This note concerns the putative catalytic core domain of a MazG-type NTP pyrophosphohydrolase from the Cyanobacteriota/Melainabacteria group.

Target: MDVTEATDLIWSNRKYKTTSEKEVVSHLNEEVAGCLNALLRGDRAAAQAELEDALSCLLIAFKTMGTDPEKAIYRQLEKMKQQPGRVMYIYQDKVEIRVNNEVKGGWSIWSAEDLKDAEKMAREFNCEVIRVGKEDDSRQLTLEIPGK

Starting antibody Fv (H: heavy chain, L: light chain, each numbered sequentially): VH: EVQLQQSGPELVQPGASVKISCKTSGYIFLMFQFHWVKQSHGKSLEWIGGINPFSGRASYKQSFKDKATLTVDKSSSTAYMELNSLTSEDSAVYYCATTPLDYWGQGTLVTVSA VL: DILLTQSPAILSVSPGERVSFSCRASQSVDDKVHWFQQRINGSPRLLIEYASNLASGIPSRFSGSGSGTDFTLTINSVESEDIADYYCQQNNQLPLTFGSGTKLEIK

Co-folded model of the target and the binder:
Amino acid sequence: MDVTEATDLIWSNRKYKTTSEKEVVSHLNEEVAGCLNALLRGDRAAAQAELEDALSCLLIAFKTMGTDPEKAIYRQLEKMKQQPGRVMYIYQDKVEIRVNNEVKGGWSIWSAEDLKDAEKMAREFNCEVIRVGKEDDSRQLTLEIPGK
Amino acid sequence: EVQLQQSGPELVQPGASVKISCKTSGYIFLMFQFHWVKQSHGKSLEWIGGINPFSGRASYKQSFKDKATLTVDKSSSTAYMELNSLTSEDSAVYYCATTPLDYWGQGTLVTVSA
Amino acid sequence: DILLTQSPAILSVSPGERVSFSCRASQSVDDKVHWFQQRINGSPRLLIEYASNLASGIPSRFSGSGSGTDFTLTINSVESEDIADYYCQQNNQLPLTFGSGTKLEIK
């Protein structure tokens, strides 16, 4: 079963009769919030059920908006090929956040707390971290970046 | 492109408070430290403080510690500065800017008058 | 607090001339001096970061030099659009501080 066929089946079997774009997106938001709440309390079975409900809401939203879900998936896959992710470069006195090796953000490091903030952000957003050593400032000392 | 959009001008009475907003139009709000800068008419630029929007941790110039409060709202991608107990000396244009000071808002004129 | 002293307060030059702006720090700030342009009724705009690095989109007639306590911004050949106030700023330590500025006038 391809995604277009699955979307048509889910649309045909939807429970609610009136389907505005705002209403469907509101339902999607409720299911995602339910999933997050279940994860926060450690209830993985409930989280999976909420996620399955969210999938149904998302596919119904595509039908309501006239969006082809197959084309949406291809557009997302193309974006992923062209944006391999964020890499955080930590220098002695600054942080750079790069996307495709272009600096897109950053901040100065004046204290240990600034460095702790950067490290926490890298963990929460799954950024690859490259540390530039002070003793080798004339040469780049970096962690190898996996090609993934 | 990152754009910093500040709230409109404020005309206020002495002793009042004002809260100035700085909203990004980009998806990268958490990627920058945000800084607030005061410019009195005909005068140079004076740093007020800065805030990391990810952690909410703020730093202040000593002279502004009892005057200004910096906050962020991650859900709206907005940084805020509240100025309290306003006097005529607080009349100025206030800018928000990013780290390093690369992107600047358009400025917010605050006028404190009797 | 690190004091940044800019001199002169006003530079008045003809189009096409080379002009230099001086910024002196009260203590070493390594290379952590940045230069900003502010046109009338405008927001500051970054010209030079880390003493000598030309910011994105800035014309190559702008350059910067210096380290430690003495820093210079140079416009190789002044154009009429360069009429503005110019500020140096340090971020070596908190609080961040700005110089008092130099006004550039075109004769």
């Amino acid at each position: 079963m391809d995604v277009t066929e699955a979307t048509d089946l889910i649309w045909s079997n939807r429970k609610y009769k009136t389907t505005s774009e705002k209403e469907v997106v509101s339902h999607l938001n409720e299911e995602v919030a339910g999933c997050l709440n279940a994860l926060l309390r450690g209830d993985r079975a409930a989280a999976q059920a909420e996620l399955e409900d969210a999938l149904s809401c998302l596919l119904i939203a595509f039908k309501t908006m006239g969006t082809d879900p197959e084309k949406a998936i291809y557009r997302q896959l193309e974006k992923m090929k062209q944006q391999p992710g964020r890499v955080m470069y930590i220098y002695q006195d600054k942080v750079e956040i790069r996307v495709n090796n272009e600096v897109k953000g950053g901040w100065s490091i004046w204290s240990a707390e600034d460095l702790k903030d950067a490290e926490k952000m890298a963990r929460e957003f799954n950024c690859e971290v490259i540390r530039v050593g002070k003793e080798d400032d004339s040469r780049q000392l970096t962690l190898e970046i996996p090609g993934k | 492109e990152v754009q910093l959009q500040q709230s409109g001008p404020e005309l206020v009475q002495p002793g009042a408070s004002v809260k100035i907003s700085c909203k990004t139009s980009g998806y990268i709000f958490l990627m920058f430290q945000f800084h607030w800068v005061k410019q009195s008419h005909g005068k140079s630029l004076e740093w007020i403080g800065g805030i990391n929007p990810f952690s909410g941790r703020a730093s202040y110039k000593q002279s502004f510690k009892d005057k200004a409060t910096l906050t962020v709202d991650k859900s709206s991608s907005t940084a805020y500065m509240e100025l309290n107990s306003l006097t005529s000396e607080d009349s100025a244009v206030y800018y928000c800017a990013t780290t390093p000071l690369d992107y600047w808002g358009q400025g917010t004129l605050v006028t404190v008058s009797a | 607090d690190i004091l940044l002293t800019q001199s002169p307060a006003i530079l008045s030059v003809s189009p096409g001339e080379r002009v230099s702006f001086s910024c002196r720090a009260s203590q070493s700030v390594d290379d952590k001096v940045h230069w900003f342009q502010q046109r009338i009724n405008g927001s500051p705009r970054l010209l030079i970061e880390y003493a000598s690095n030309l910011a994105s989109g800035i014309p190559s007639r702008f350059s910067g030099s210096g380290s430690g306590t003495d820093f210079t911004l140079t416009i190789n050949s002044v154009e009429s659009e360069d009429i503005a106030d110019y500020y140096c700023q340090q971020n070596n330590q908190l609080p961040l501080t700005f110089g008092s500025g130099t006004k550039l006038e075109i004769k």

No measured affinities support what follows; structures and binding outcomes alike are computed predictions.

Round 1: CDR-H1 and CDR-H2

In our computational screen, H:Met31→Phe, H:Gln33→Arg and H:Asn52→Leu together are predicted to strengthen binding relative to the reference, here the starting design. H:Met31 packs against target Arg86, Ile97 and Lys104; H:Phe31 keeps Arg86 and Ile97, adds Met121 and Phe125, and retains the backbone hydrogen bond with Gly106. H:Arg33 preserves the contact with target Trp107 and the hydrogen bond to the Ser108 backbone, and adds Trp110 packing and a salt bridge with Asp114. H:Leu52 packs on target Trp107 and Asp117, which H:Asn52 only grazes. The new charge pairing plausibly helps, though the three mutations are not separated. All three enter the reference.

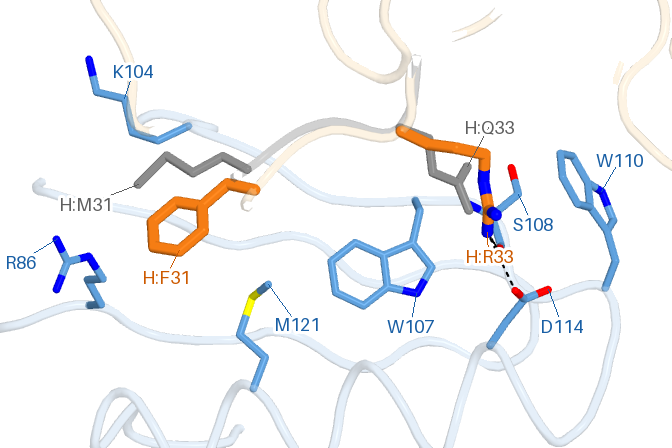
H:Met31→Phe and H:Gln33→Arg, old side chains gray and new ones orange, near target residues in blue including Arg86, Trp107, Trp110 and Asp114. Dashes in these pictures mark polar contacts in a single prediction; the text follows the consensus of the predictions, so the two can differ.

Round 2: CDR-H2

We assess H:Ser55→His with H:Arg57→Lys; the binder is predicted to fall far short of the reference. H:His55 keeps the hydrogen bond to target Asp117 that H:Ser55 makes. H:Arg57 packs on target Glu113 and forms a salt bridge with Asp117, whereas H:Lys57 pairs with Glu113 instead. Losing the Asp117 ion pair may contribute, but the bulkier H:His55 could matter too. The reference stays unchanged.

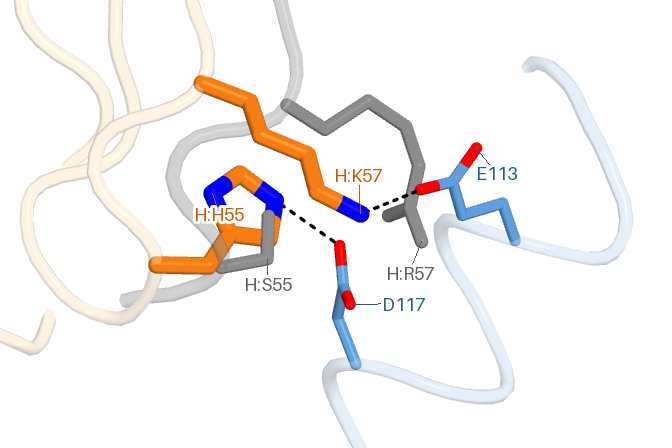
H:Ser55→His and H:Arg57→Lys beside target Glu113 and Asp117.

Round 3: CDR-H1 and CDR-H2

Logged: H:Phe31→Leu and H:Leu52→Ala. Predicted affinity for the target: much worse than the reference. H:Leu31 still packs on target Ile97, Met121 and Phe125, exchanges Arg86 for Lys104, and keeps the Gly106 backbone bond. H:Ala52 loses Trp107 and only grazes Asp117. Nearby, H:Arg33 gives up its Ser108 hydrogen bond and Trp110 packing while gaining a salt bridge with Asp117, and H:Ser55 loses its bond to that same aspartate. The small alanine probably leaves Trp107 poorly covered. Neither mutation is kept.

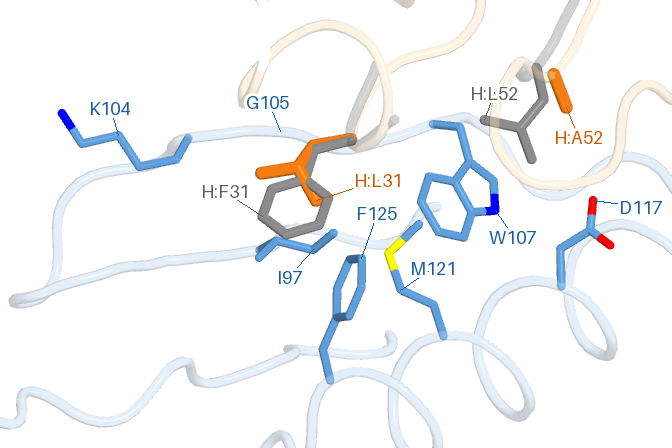
H:Phe31→Leu and H:Leu52→Ala near target residues including Ile97, Trp107, Asp117 and Phe125.

Round 4: CDR-H1

H:Tyr27→Ser and H:Phe31→Ile in the binder are expected to leave affinity for the target about level with the reference. H:Tyr27 makes only slight contact with target Val103 and Lys104, and H:Ser27 makes none that lasts. H:Ile31 holds Ile97 and Met121, trades Arg86 and Phe125 for Lys104 and Gly105, and keeps the Gly106 backbone bond, in a somewhat shifted pose. Position 31 apparently accepts another hydrophobic side chain. With no predicted gain, the reference stands.

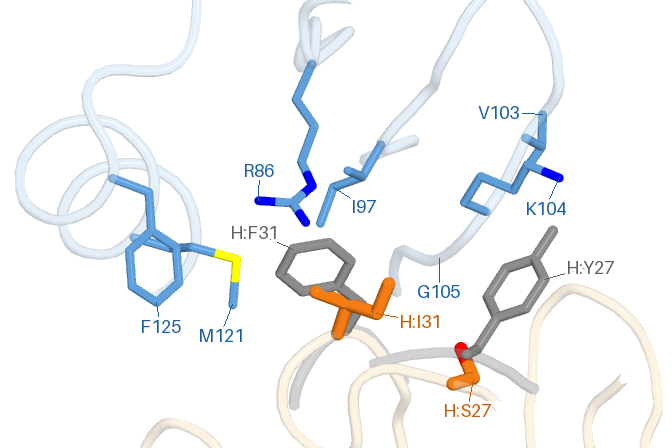
H:Tyr27→Ser and H:Phe31→Ile near target residues including Ile97, Lys104, Gly105 and Met121.

Round 5: CDR-H2, CDR-L2 and CDR-L3

Modeling suggests that, upon H:Arg57→Lys, L:Tyr50→Phe and L:Asn92→Asp, the binder loses much of its affinity compared with the reference. H:Lys57 forms salt bridges with target Glu113 and Asp117, yet the packing of H:Arg57 on Glu113 disappears, as does the H:Ser55 hydrogen bond to Asp117. L:Phe50 packs on Lys94 rather than Arg139, and L:Asp92, like L:Asn92, just brushes Trp110. Positive charge alone seems insufficient at H:57, though the light-chain mutations may share the blame. The reference is retained.

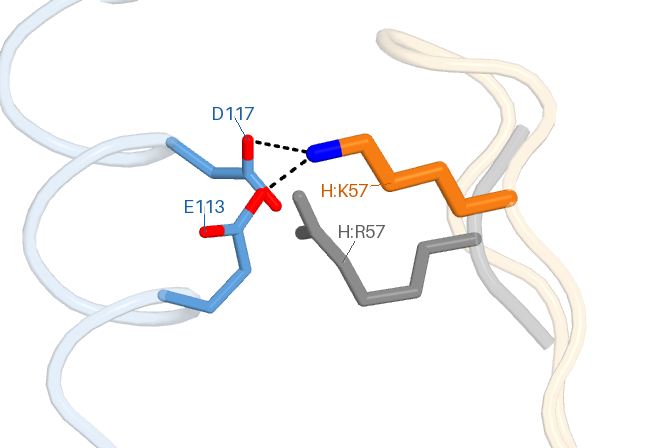
H:Arg57→Lys beside target Glu113 and Asp117.

Round 6: CDR-L3

The model suggests that L:Asn91→Ser and L:Leu96→Val leave affinity for the target higher than that of the reference. L:Asn91 bonds to target Ser108 through its side chain and to Trp110 through its backbone; L:Ser91 keeps only the backbone bond. L:Val96 packs on Trp110 as L:Leu96 does, and H:His35 now packs there too. With one hydrogen bond lost and one packing contact gained, the contacts do not clearly explain the improvement. Both mutations join the reference.

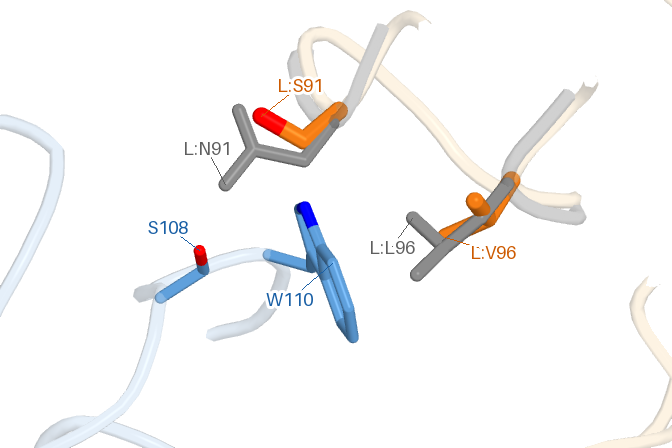
L:Asn91→Ser and L:Leu96→Val near target Ser108 and Trp110.

Round 7: CDR-H1 and CDR-H3

In our computational screen, H:Arg33→Gln and H:Thr99→Asn are predicted to weaken binding relative to the reference. H:Gln33 keeps Trp107 packing and the bond to the Ser108 backbone, and gains a backbone bond with Gly106, but loses Trp110 and the salt bridge with target Asp114. H:Asn99 adds a hydrogen bond to Ser108, where H:Thr99 merely touches Gly106. These gains apparently do not repay the lost charge pairing. The reference keeps H:Arg33 and H:Thr99.

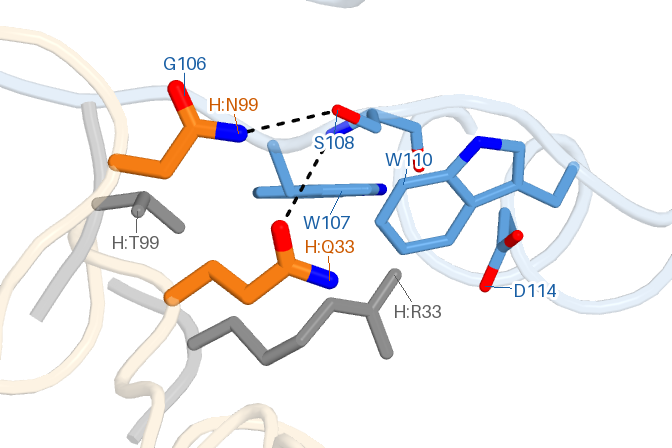
H:Arg33→Gln and H:Thr99→Asn near target residues including Trp107, Ser108, Trp110 and Asp114.

Round 8: CDR-H1, CDR-H2 and CDR-L3

We assess H:Arg33→Tyr, H:Phe54→Ala and L:Asn92→Lys; the binder is predicted to underperform the reference by a wide margin. H:Tyr33 packs on target Trp107 and Trp110 but forms neither the Ser108 bond nor the Asp114 salt bridge. H:Phe54 spans Lys120, Met121, Glu124 and Phe125; H:Ala54 reaches only Met121. L:Lys92 remains at the margin of Trp110. The pose shifts, and H:Ser55 loses its bond to Asp117. Lost charge and lost bulk are both plausible causes, and the round cannot rank them. Nothing is carried forward.

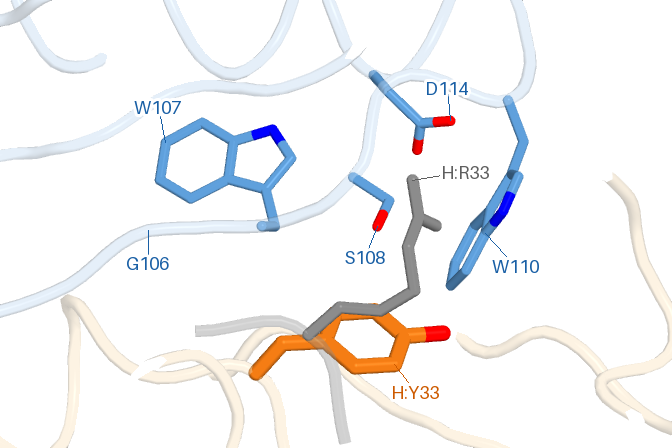
H:Arg33→Tyr near target residues including Trp107, Ser108, Trp110 and Asp114.

Round 9: CDR-H1 and CDR-L3

Logged: H:Leu30→Tyr and L:Asn92→Ile. Predicted affinity for the target: worse than the reference. H:Leu30 lightly touches target Trp107, Met121 and Phe125, while H:Tyr30 packs on Phe125. L:Ile92 has the same marginal contact with Trp110 as L:Asn92. The contacts do not account for the decline. The reference is unchanged.

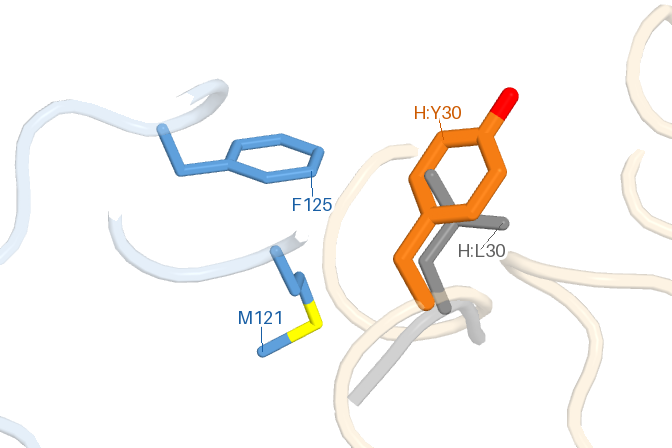
H:Leu30→Tyr near target Met121 and Phe125.

Round 10: CDR-H2 and CDR-L2

H:Arg57→Thr and L:Tyr50→Lys in the binder are expected to lower affinity for the target far below that of the reference. H:Arg57 packs on target Glu113 and Asp114 and forms salt bridges with Asp114 and Asp117; H:Thr57 only skims Asp117. L:Tyr50 packs on Lys94, whereas L:Lys50 sets a second positive charge near it. The pose shifts, and L:Ser91 and L:Val96 lose their Trp110 contacts. Poorer charge matching is the likely theme, without separating the two mutations. Neither is adopted.

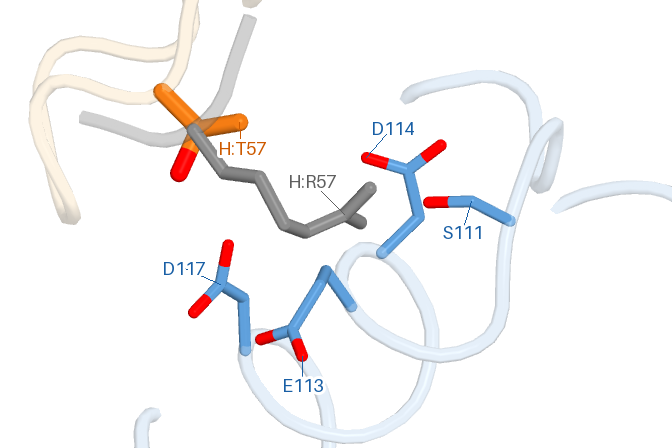
H:Arg57→Thr near target Ser111, Glu113, Asp114 and Asp117.

Round 11: CDR-H1, CDR-H2 and CDR-L3

Modeling suggests that, upon H:Leu30→Gly, H:Ser55→Asn and L:Gln93→Phe, the binder loses a great deal of affinity relative to the reference. H:Gly30 retains only a faint touch on target Met121. H:Asn55 preserves the hydrogen bond to Asp117, and L:Phe93 loses the slight Trp110 contact of L:Gln93. H:His35 also leaves Trp110. These modest changes do not explain so large a drop. The reference remains in place.

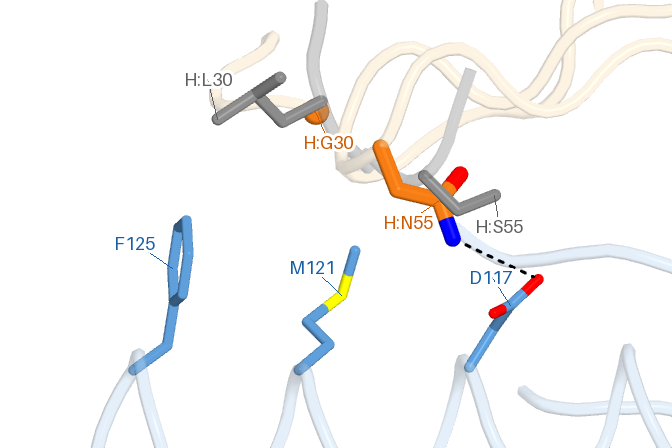
H:Leu30→Gly and H:Ser55→Asn near target Asp117, Met121 and Phe125.

Round 12: CDR-H2

The model suggests that H:Leu52→Ala and H:Phe54→Tyr leave affinity for the target lower than that of the reference. H:Ala52 again loses Trp107 and grazes Asp117, and H:Arg33 again loses its Ser108 bond and Trp110 packing. H:Tyr54 keeps Lys120, Met121 and Glu124, and gains a hydrogen bond to Glu124, but no longer packs on Phe125. Reduced hydrophobic coverage may outweigh the new polar contact. The reference keeps H:Leu52 and H:Phe54.

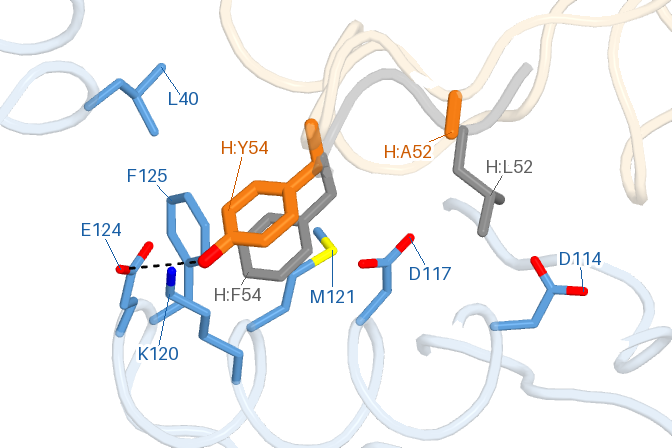
H:Leu52→Ala and H:Phe54→Tyr near target residues including Asp117, Met121, Glu124 and Phe125.

Round 13: CDR-H1 and CDR-H2

In our computational screen, H:Phe32→Leu and H:Gly56→Asp are predicted to strengthen binding relative to the reference. H:Phe32 packs on target Lys104 and Gly105; H:Leu32 makes only light contact there and with Gly106. Neither H:Gly56 nor H:Asp56 has a steady target contact. Elsewhere, H:Ser55 now packs on Asp117 and H:Pro100 on Val103, while H:His35 leaves Trp110. The direct contacts do not explain the gain. Both mutations enter the reference.

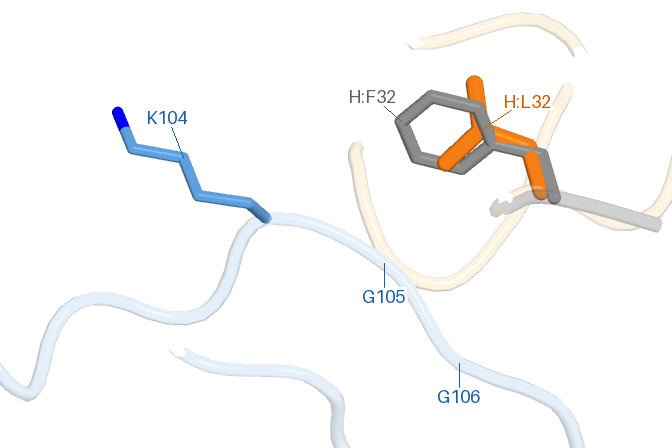
H:Phe32→Leu near target Lys104, Gly105 and Gly106.

Round 14: CDR-H2 and CDR-L1

We assess H:Ser55→Met and L:Lys32→Ile; the binder is predicted to perform far worse than the reference. H:Met55 packs on target Asp117 and Lys120 but loses the hydrogen bond of H:Ser55 to Asp117. L:Ile32 still packs on Asp93 without the salt bridge of L:Lys32. Both mutations put a nonpolar side chain beside an acidic residue, a likely shared weakness. The reference is kept.

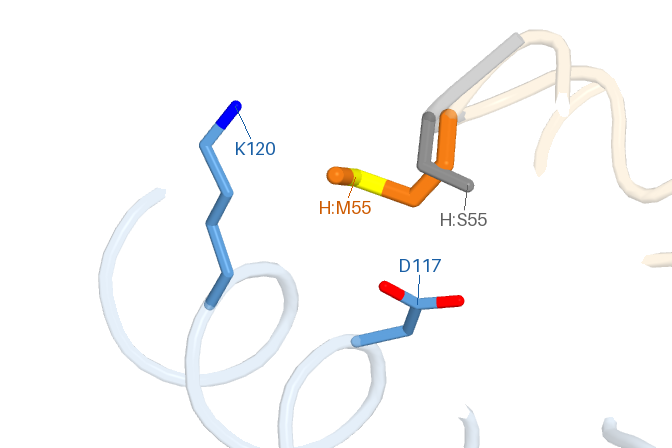
H:Ser55→Met near target Asp117 and Lys120.

Final design

The best design overall is the one from round 13, predicted to bind far better than the start. It carries H:Met31→Phe, H:Phe32→Leu, H:Gln33→Arg, H:Asn52→Leu, H:Gly56→Asp, L:Asn91→Ser and L:Leu96→Val.

Final sequence: VH: EVQLQQSGPELVQPGASVKISCKTSGYIFLFLRFHWVKQSHGKSLEWIGGILPFSDRASYKQSFKDKATLTVDKSSSTAYMELNSLTSEDSAVYYCATTPLDYWGQGTLVTVSA VL: DILLTQSPAILSVSPGERVSFSCRASQSVDDKVHWFQQRINGSPRLLIEYASNLASGIPSRFSGSGSGTDFTLTINSVESEDIADYYCQQSNQLPVTFGSGTKLEIK

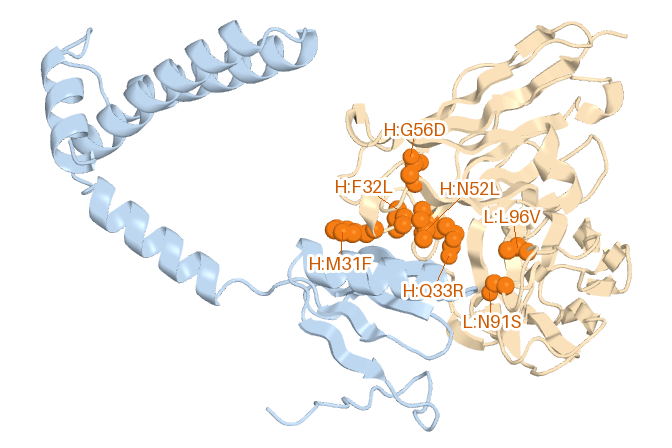
The whole final complex, target pale blue and binder pale orange, with side chains that differ from the start as orange spheres.

What the target favors in a binder

The predictions favor positive charge facing the target's acidic residues. Arginine suits H:33, near Asp114, and H:57, near Glu113, Asp114 and Asp117; lysine at H:57 appears only in losing rounds, even where it forms salt bridges. Lysine at L:32 suits Asp93, while a lysine at L:50, close to Lys94, is best avoided.

Hydrophobic bulk is favored at H:52 against Trp107 and at H:54 against the Met121 and Phe125 surface; alanine accompanies losses at both. H:31 wants a hydrophobic side chain, with phenylalanine and isoleucine predicted about equal, though the latter was tested alongside another mutation. At H:55, small, polar serine is the safest choice: histidine, asparagine and methionine all occur in much weaker designs. Serine at L:91 and valine at L:96 sit well against Trp110.

Doubt remains throughout, because every round combines mutations. The benefits of H:Leu32 and H:Asp56 in particular lack a contact-based explanation, and are better treated as observations than as rules.